Binding this site on the recombination protein NinB means handling two kinds of chemistry at once. The surface is largely helical, and its aromatic and aliphatic side chains lie among charged ones, several of them glutamates. A binder has to cover the nonpolar parts without stranding polar groups away from water. Here the binder is a nanobody, and every structure and outcome comes from computational prediction, with no experimental check.

The target sequence is: MTKQTYLLRSEAIRNNAIDTILSLPLDDKSPHEIHVKEPKRTKAQNDRLWPMLQDVSRQVLWHGQRLAPEDWKDIFTALWLKTKKLEQRIVPGIDGGVVLLGVRTSKMRKASMTELIEIMFWFGAERNVRWSDDSRREYEWAQRTGKAA

The starting nanobody is: QVQLQESGGGLVQAGGSLRLSCAASGRTSSLYAVGWFRKAPGKEREFVAAISLSLGLTYYADSVKGRFAFSRDNAKNTVYLQMNSLKPEDTAVYYCVAADEIAMNPKRAEEYAYWGQGTQVTVSS

This is the structural model for those sequences.
Amino acid sequence: MTKQTYLLRSEAIRNNAIDTILSLPLDDKSPHEIHVKEPKRTKAQNDRLWPMLQDVSRQVLWHGQRLAPEDWKDIFTALWLKTKKLEQRIVPGIDGGVVLLGVRTSKMRKASMTELIEIMFWFGAERNVRWSDDSRREYEWAQRTGKAA
Amino acid sequence: QVQLQESGGGLVQAGGSLRLSCAASGRTSSLYAVGWFRKAPGKEREFVAAISLSLGLTYYADSVKGRFAFSRDNAKNTVYLQMNSLKPEDTAVYYCVAADEIAMNPKRAEEYAYWGQGTQVTVSS
Repeated sequence: MTKQTYLLRSEAIRNNAIDTILSLPLDDKSPHEIHVKEPKRTKAQNDRLWPMLQDVSRQVLWHGQRLAPEDWKDIFTALWLKTKKLEQRIVPGIDGGVVLLGVRTSKMRKASMTELIEIMFWFGAERNVRWSDDSRREYEWAQRTGKAA
Repeated sequence: QVQLQESGGGLVQAGGSLRLSCAASGRTSSLYAVGWFRKAPGKEREFVAAISLSLGLTYYADSVKGRFAFSRDNAKNTVYLQMNSLKPEDTAVYYCVAADEIAMNPKRAEEYAYWGQGTQVTVSS
């Protein structure tokens, strides 16, 4: 990979980016391109649950460990399966043992997604999680289906 | 739109038990959660417990954990709160509450749109 990315969080990083640009050859036949843009969100960050998963990840130690938002998604979806009396998918590992397969939340029906959101809010209340503005917007989305008008 | 009727309160000696009932009528299919708050004279209203109707998840105030437990009769649209090992500090008017929105914080009274009339629980020492 010849692509380099600089996230301009400090003067030191800015200067490194400048030095890299200055070191590039000028070639009319095969010039380098410079792209300046805002960072893209990952697919995980576009998930409707992401703001709430981030809030929990930043604020709750789970048995002494700080877990990533993706780990928290596995934890919450496992609880959701249990509340629905559905079995967790377990498959054999390549070298032995077992692997717990996660739930794909991107394809969940709105009602099931609403239940997951409720699980996270109730867990967060128990653990005194402070919900971000982004998480509050997802709460508002979840409410829309339950209102008769 | 939704009416809540509590029953099961009364006078009991410390260490005794009571079972509160909350029967819901009206547009009960719109409800997400049922819970209990209590109000003692000279104290602010406090959260006691809540149950998610779709998920069966329960949440109890620390002061009642291990002593109070929910059960349900879905055929009657009724939830029960079994209160064991009662203490004089449990003395209060108990209100059944219900939410027609997902509760962002089930401990907050503002999450609950519907409130019953209250039932008195008195625990004598």

Residues are numbered sequentially along each chain, without an antibody numbering scheme. At the start, the nanobody's CDR2 loop lies against the target's E115, E118, I119 and W122, while CDR3 reaches F121, W131, Y139 and Q143. Framework residue K65 forms a salt bridge with the target's E126. Each candidate is a mutation of the nanobody, made on the best design so far and compared with it.

The first candidate, A103V in CDR3, is predicted to improve binding. Alanine only grazes the target's F121, W122 and Y139, whereas valine rests against W122 and hydrogen bonds to it through the backbone. A larger nonpolar side chain plausibly covers the indole ring better, outweighing small contacts lost at the target's G146 and T114. V103 is carried forward.

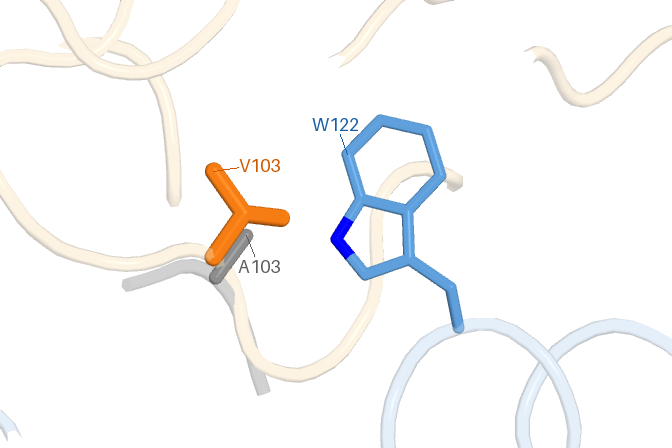
A103V beside the target's W122, with the old side chain in gray, the new one in orange and target residues in blue. The close-ups each come from a single predicted structure, whose polar contacts are dashed; the description keeps to bonds found in a majority of the models.

With M104P, also in CDR3, predicted affinity falls. Methionine touches the target's F121, W131, R136 and Y139, while proline reaches only F121 and Y139. The backbone hydrogen bond from the binder's I102 to Y139 also disappears. Proline restricts the backbone and has no amide hydrogen, so the cost may lie in the loop's shape.

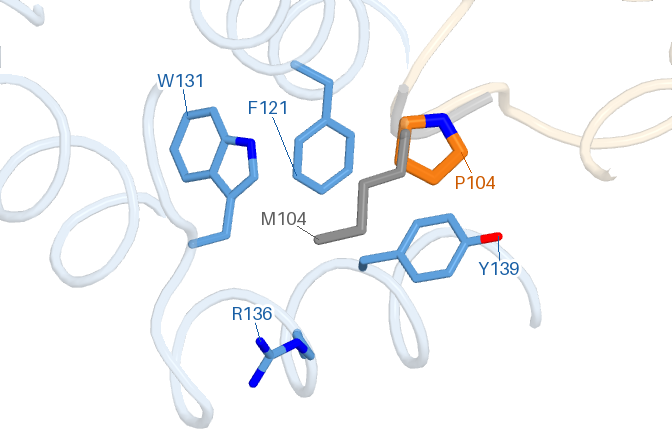
M104P with the target's F121, W131, R136 and Y139.

I102G, in the same loop, is expected to be a weaker binder. Isoleucine lies against the target's E118, A142 and Q143, with backbone hydrogen bonds to Y139 and Q143. Of these, glycine keeps only the bond to Y139. Removing the side chain probably leaves a gap and loosens the loop.

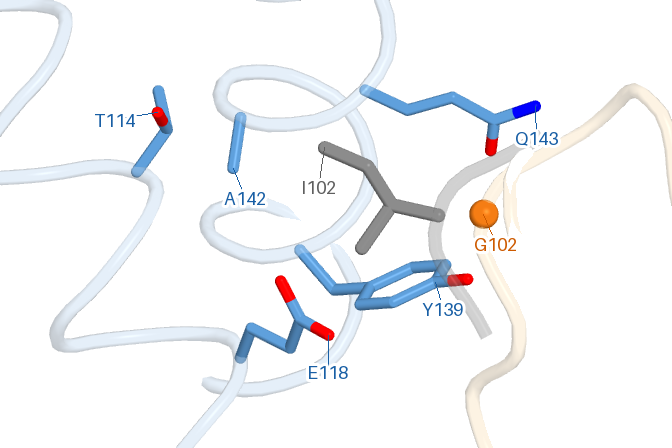
I102G with the target's E118, Y139, A142 and Q143.

In CDR2, L57V underperforms in silico. Leucine spans the target's I119 and W122, but the shorter valine meets only W122. Both are nonpolar, so reach seems to be what matters.

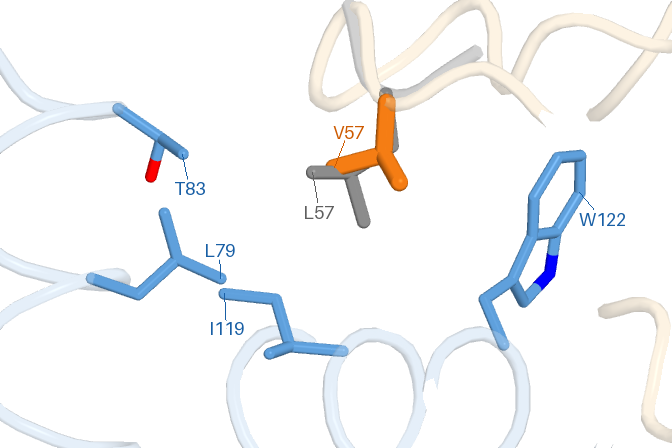
L57V with the target's L79, T83, I119 and W122.

Y32F, in CDR1, leaves predicted affinity about the same. Tyrosine skims the target's E118, G146 and K147, and phenylalanine settles against G146. The hydroxyl appears to add little in this design, and Y32 stays.

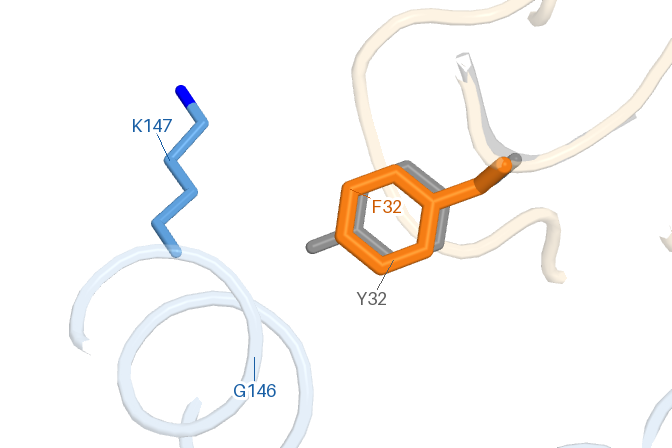
Y32F near the target's G146 and K147.

The CDR2 mutation S52Q makes little difference to predicted binding. Like serine, glutamine hydrogen bonds to the target's E118 and touches W122. The binder's L55 loses contact with E118 and the K65 salt bridge opens, at no evident net cost. S52 is retained.

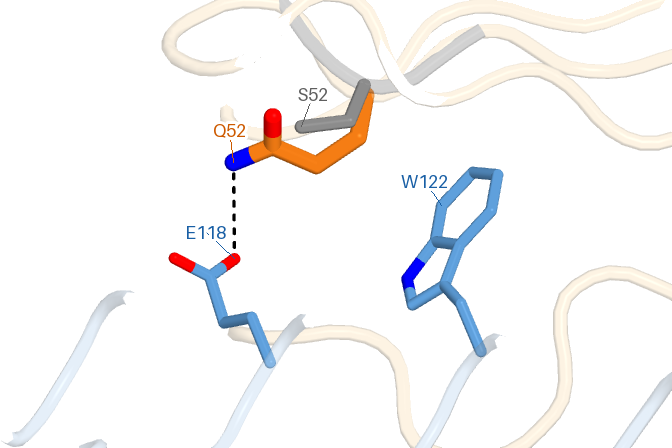
S52Q with the target's E118 and W122.

M104L, in CDR3, is predicted to bind about as tightly as the best design so far. Leucine keeps the target's F121 and Y139 but gives up W131 and R136, just as proline does. Those lost contacts therefore cannot by themselves explain the proline result, which makes a backbone effect more plausible. Methionine remains.

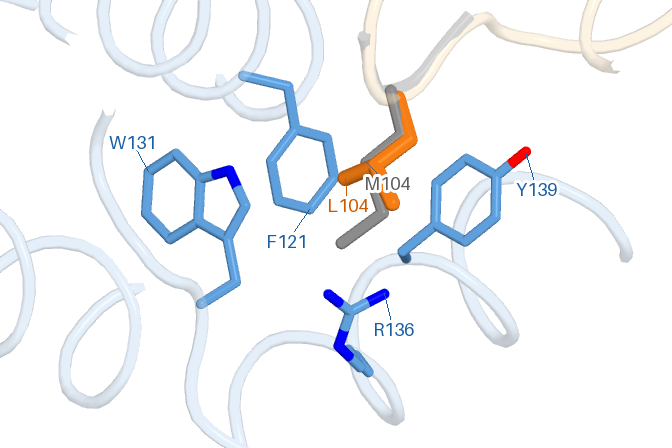
M104L with the target's F121, W131, R136 and Y139.

For D100E, another CDR3 mutation, the prediction is essentially unchanged. Neither acid makes a lasting contact with the target, so an extra methylene has little to act on. The mutation is not kept.

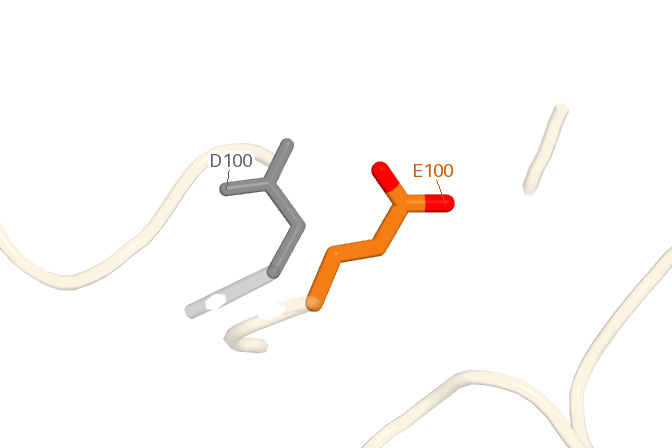
D100E, with no target residue close enough to be drawn.

With E101K, next along the loop, predicted affinity rises. Glutamate rests against the target's Q143, its initial salt bridge to K147 already absent from the best design so far. Lysine only brushes Y139 and Q143, while the binder's Y32 gains a hydrogen bond to the backbone of K147. The lysine's own contacts do not explain the gain, though a more positive binder may suit this glutamate-rich site. K101 is carried forward with V103.

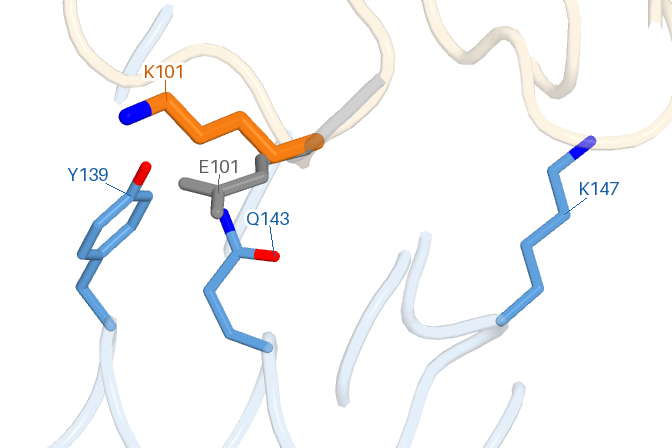
E101K near the target's Y139, Q143 and K147.

M104Y, in CDR3, is predicted to impair binding. Tyrosine keeps the target's F121, W131 and Y139 but loses R136, and elsewhere the binder's Y32 and A33 lose their contacts with K147 and W122. Since leucine does without R136, the likelier problem is that a rigid, bulky ring fits poorly and nudges the rest of the interface.

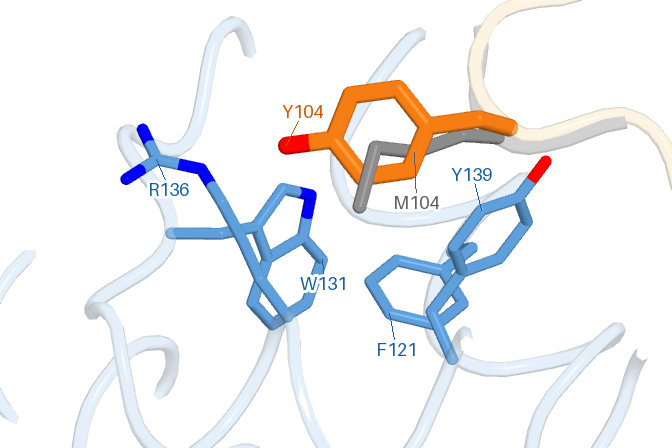
M104Y with the target's F121, W131, R136 and Y139.

L55Y, in CDR2, is expected to be a far weaker binder. Leucine nestles among the target's T83, E115, E118 and I119. Tyrosine gains a hydrogen bond to E115 but leaves E118 and I119, and the backbone bond from the binder's V103 to W122 breaks too. A new hydrogen bond apparently cannot make up for a poorer nonpolar fit.

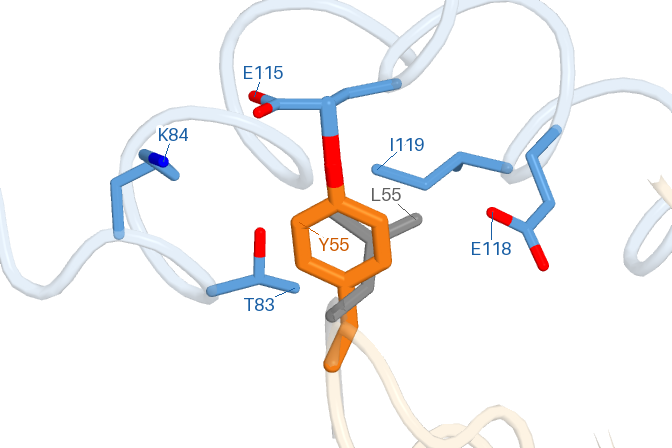
L55Y with the target's T83, E115, E118 and I119.

In CDR3, P106A performs about the same in silico. Proline lies against the target's W122 and A125, whereas alanine only just reaches A125. The binder's V103 also loses its hold on W122, and the K65 salt bridge opens. The contacts do not explain why these losses cost so little, and P106 stays.

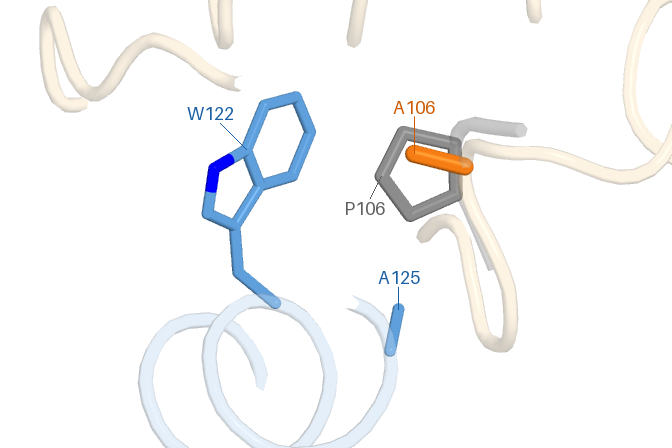
P106A with the target's W122 and A125.

The candidate with S54R, in CDR2, is predicted to bind more tightly. Serine hardly reaches the target's E118. Arginine forms a salt bridge with it, lies along T114 and E115, and hydrogen bonds to both the side chain and backbone of T114. A long side chain ending in a positive, hydrogen-donating group seems well matched to this acidic stretch of helix. R54 joins K101 and V103, even though Y32 loses its bond to K147.

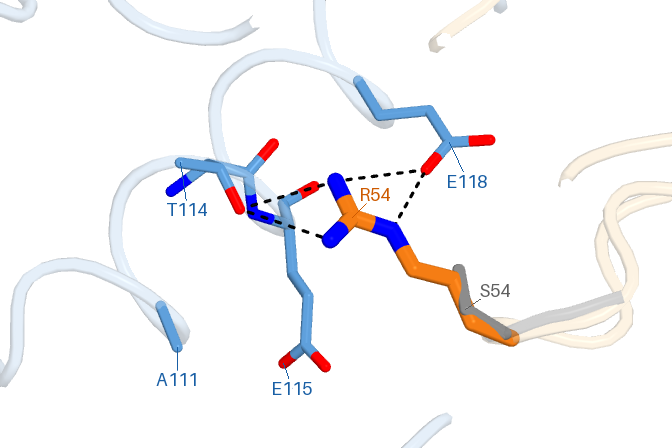
S54R with the target's T114, E115 and E118.

S52Q, now made with R54 present, lowers predicted affinity. Glutamine still hydrogen bonds to the target's E118 and touches W122, and it now presses against E118 as well. Meanwhile R54 loses its backbone bond to T114 and its close fit along T114 and E115. The two long side chains probably compete for room around E118, so a mutation that is neutral in one design can be costly in another.

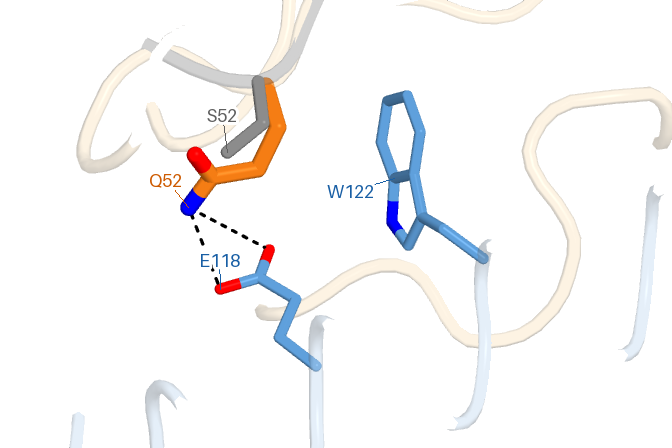
S52Q with the target's E118 and W122.

K101R, in CDR3, has no clear effect on predicted affinity. Both side chains make only glancing contact with the target's Y139 and Q143. This fits the idea that charge matters more than shape here, without proving it. Lysine is kept.

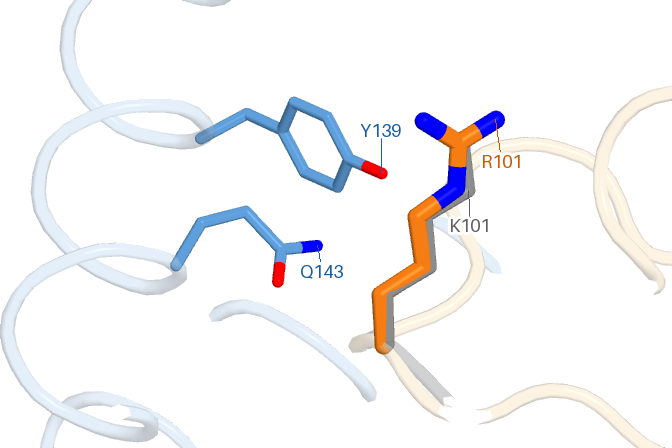
K101R near the target's Y139 and Q143.

With L55K, in CDR2, predicted affinity falls sharply. Leucine sits against the target's E115, E118 and I119, but lysine leaves them all and, in a shifted pose, hydrogen bonds to N128. The K65 salt bridge is lost as well. Nearby glutamates might seem to invite a positive charge, yet this result and the tyrosine one both suggest that the position needs a compact nonpolar group.

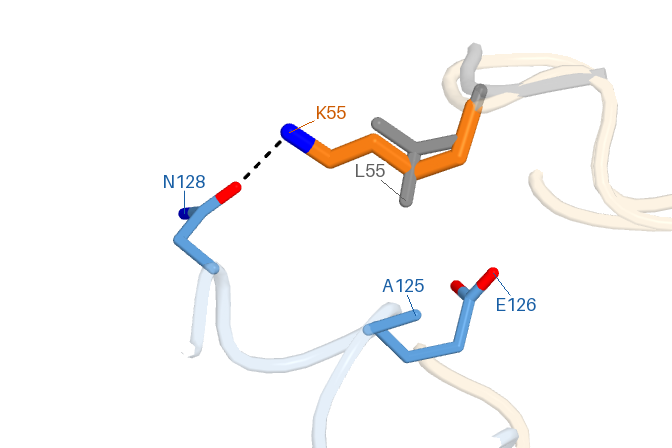
L55K, with the old binder laid onto the new pose, near the target's A125, E126 and N128.

R54Y, in the same loop, underperforms in silico. Arginine's contacts with the target's T114, E115 and E118 vanish, and tyrosine instead touches and hydrogen bonds to K147. A neutral ring cannot form the salt bridge, and its new partner appears to be a poor substitute. R54 stays.

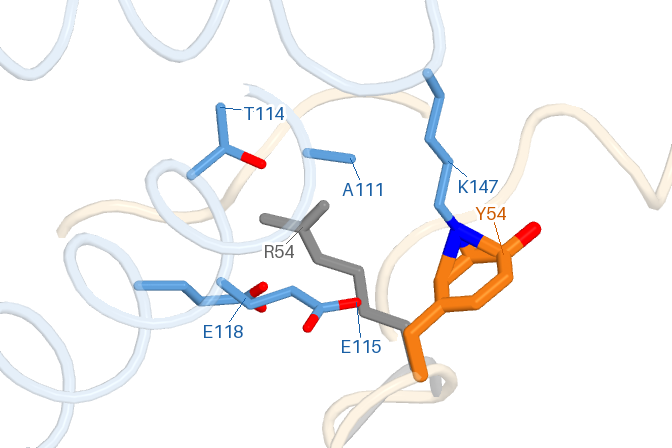
R54Y with the target's T114, E115, E118 and K147.

The best design overall carries S54R+E101K+A103V. It is predicted to bind far more tightly than the starting nanobody, and its interface is modelled with confidence.

Its sequence is: QVQLQESGGGLVQAGGSLRLSCAASGRTSSLYAVGWFRKAPGKEREFVAAISLRLGLTYYADSVKGRFAFSRDNAKNTVYLQMNSLKPEDTAVYYCVAADKIVMNPKRAEEYAYWGQGTQVTVSS

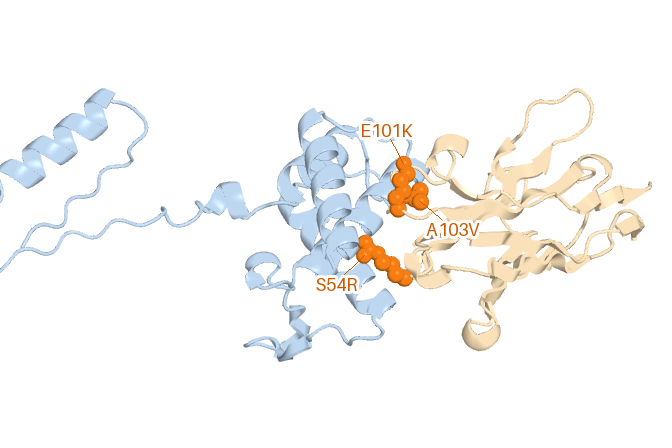
The final complex, with the target in pale blue, the binder in pale orange and the side chains that differ from the start as orange spheres.

The predictions favor a binder that covers the target's W122 and its nonpolar neighbors with well-fitted aliphatic side chains. In CDR2 that means leucine at 55 and 57, both reaching the target's I119. In CDR3 it means isoleucine at 102 against A142 and Q143, valine at 103 against W122, and methionine or leucine at 104 against F121 and Y139. For the polar parts, they favor arginine at binder position 54 to engage the target's T114 and E118, a small serine at 52 beside it, and lysine or arginine at 101. Positions 32, 100 and 106 tolerate the modest changes tried.

The changes predicted to do most harm put an aromatic ring or a positive charge at binder position 55. The predictions also argue against shortening 57 or 102, placing proline or tyrosine at 104, and crowding or replacing R54. Positive charge appears useful on this target only where it leaves the nonpolar fit intact.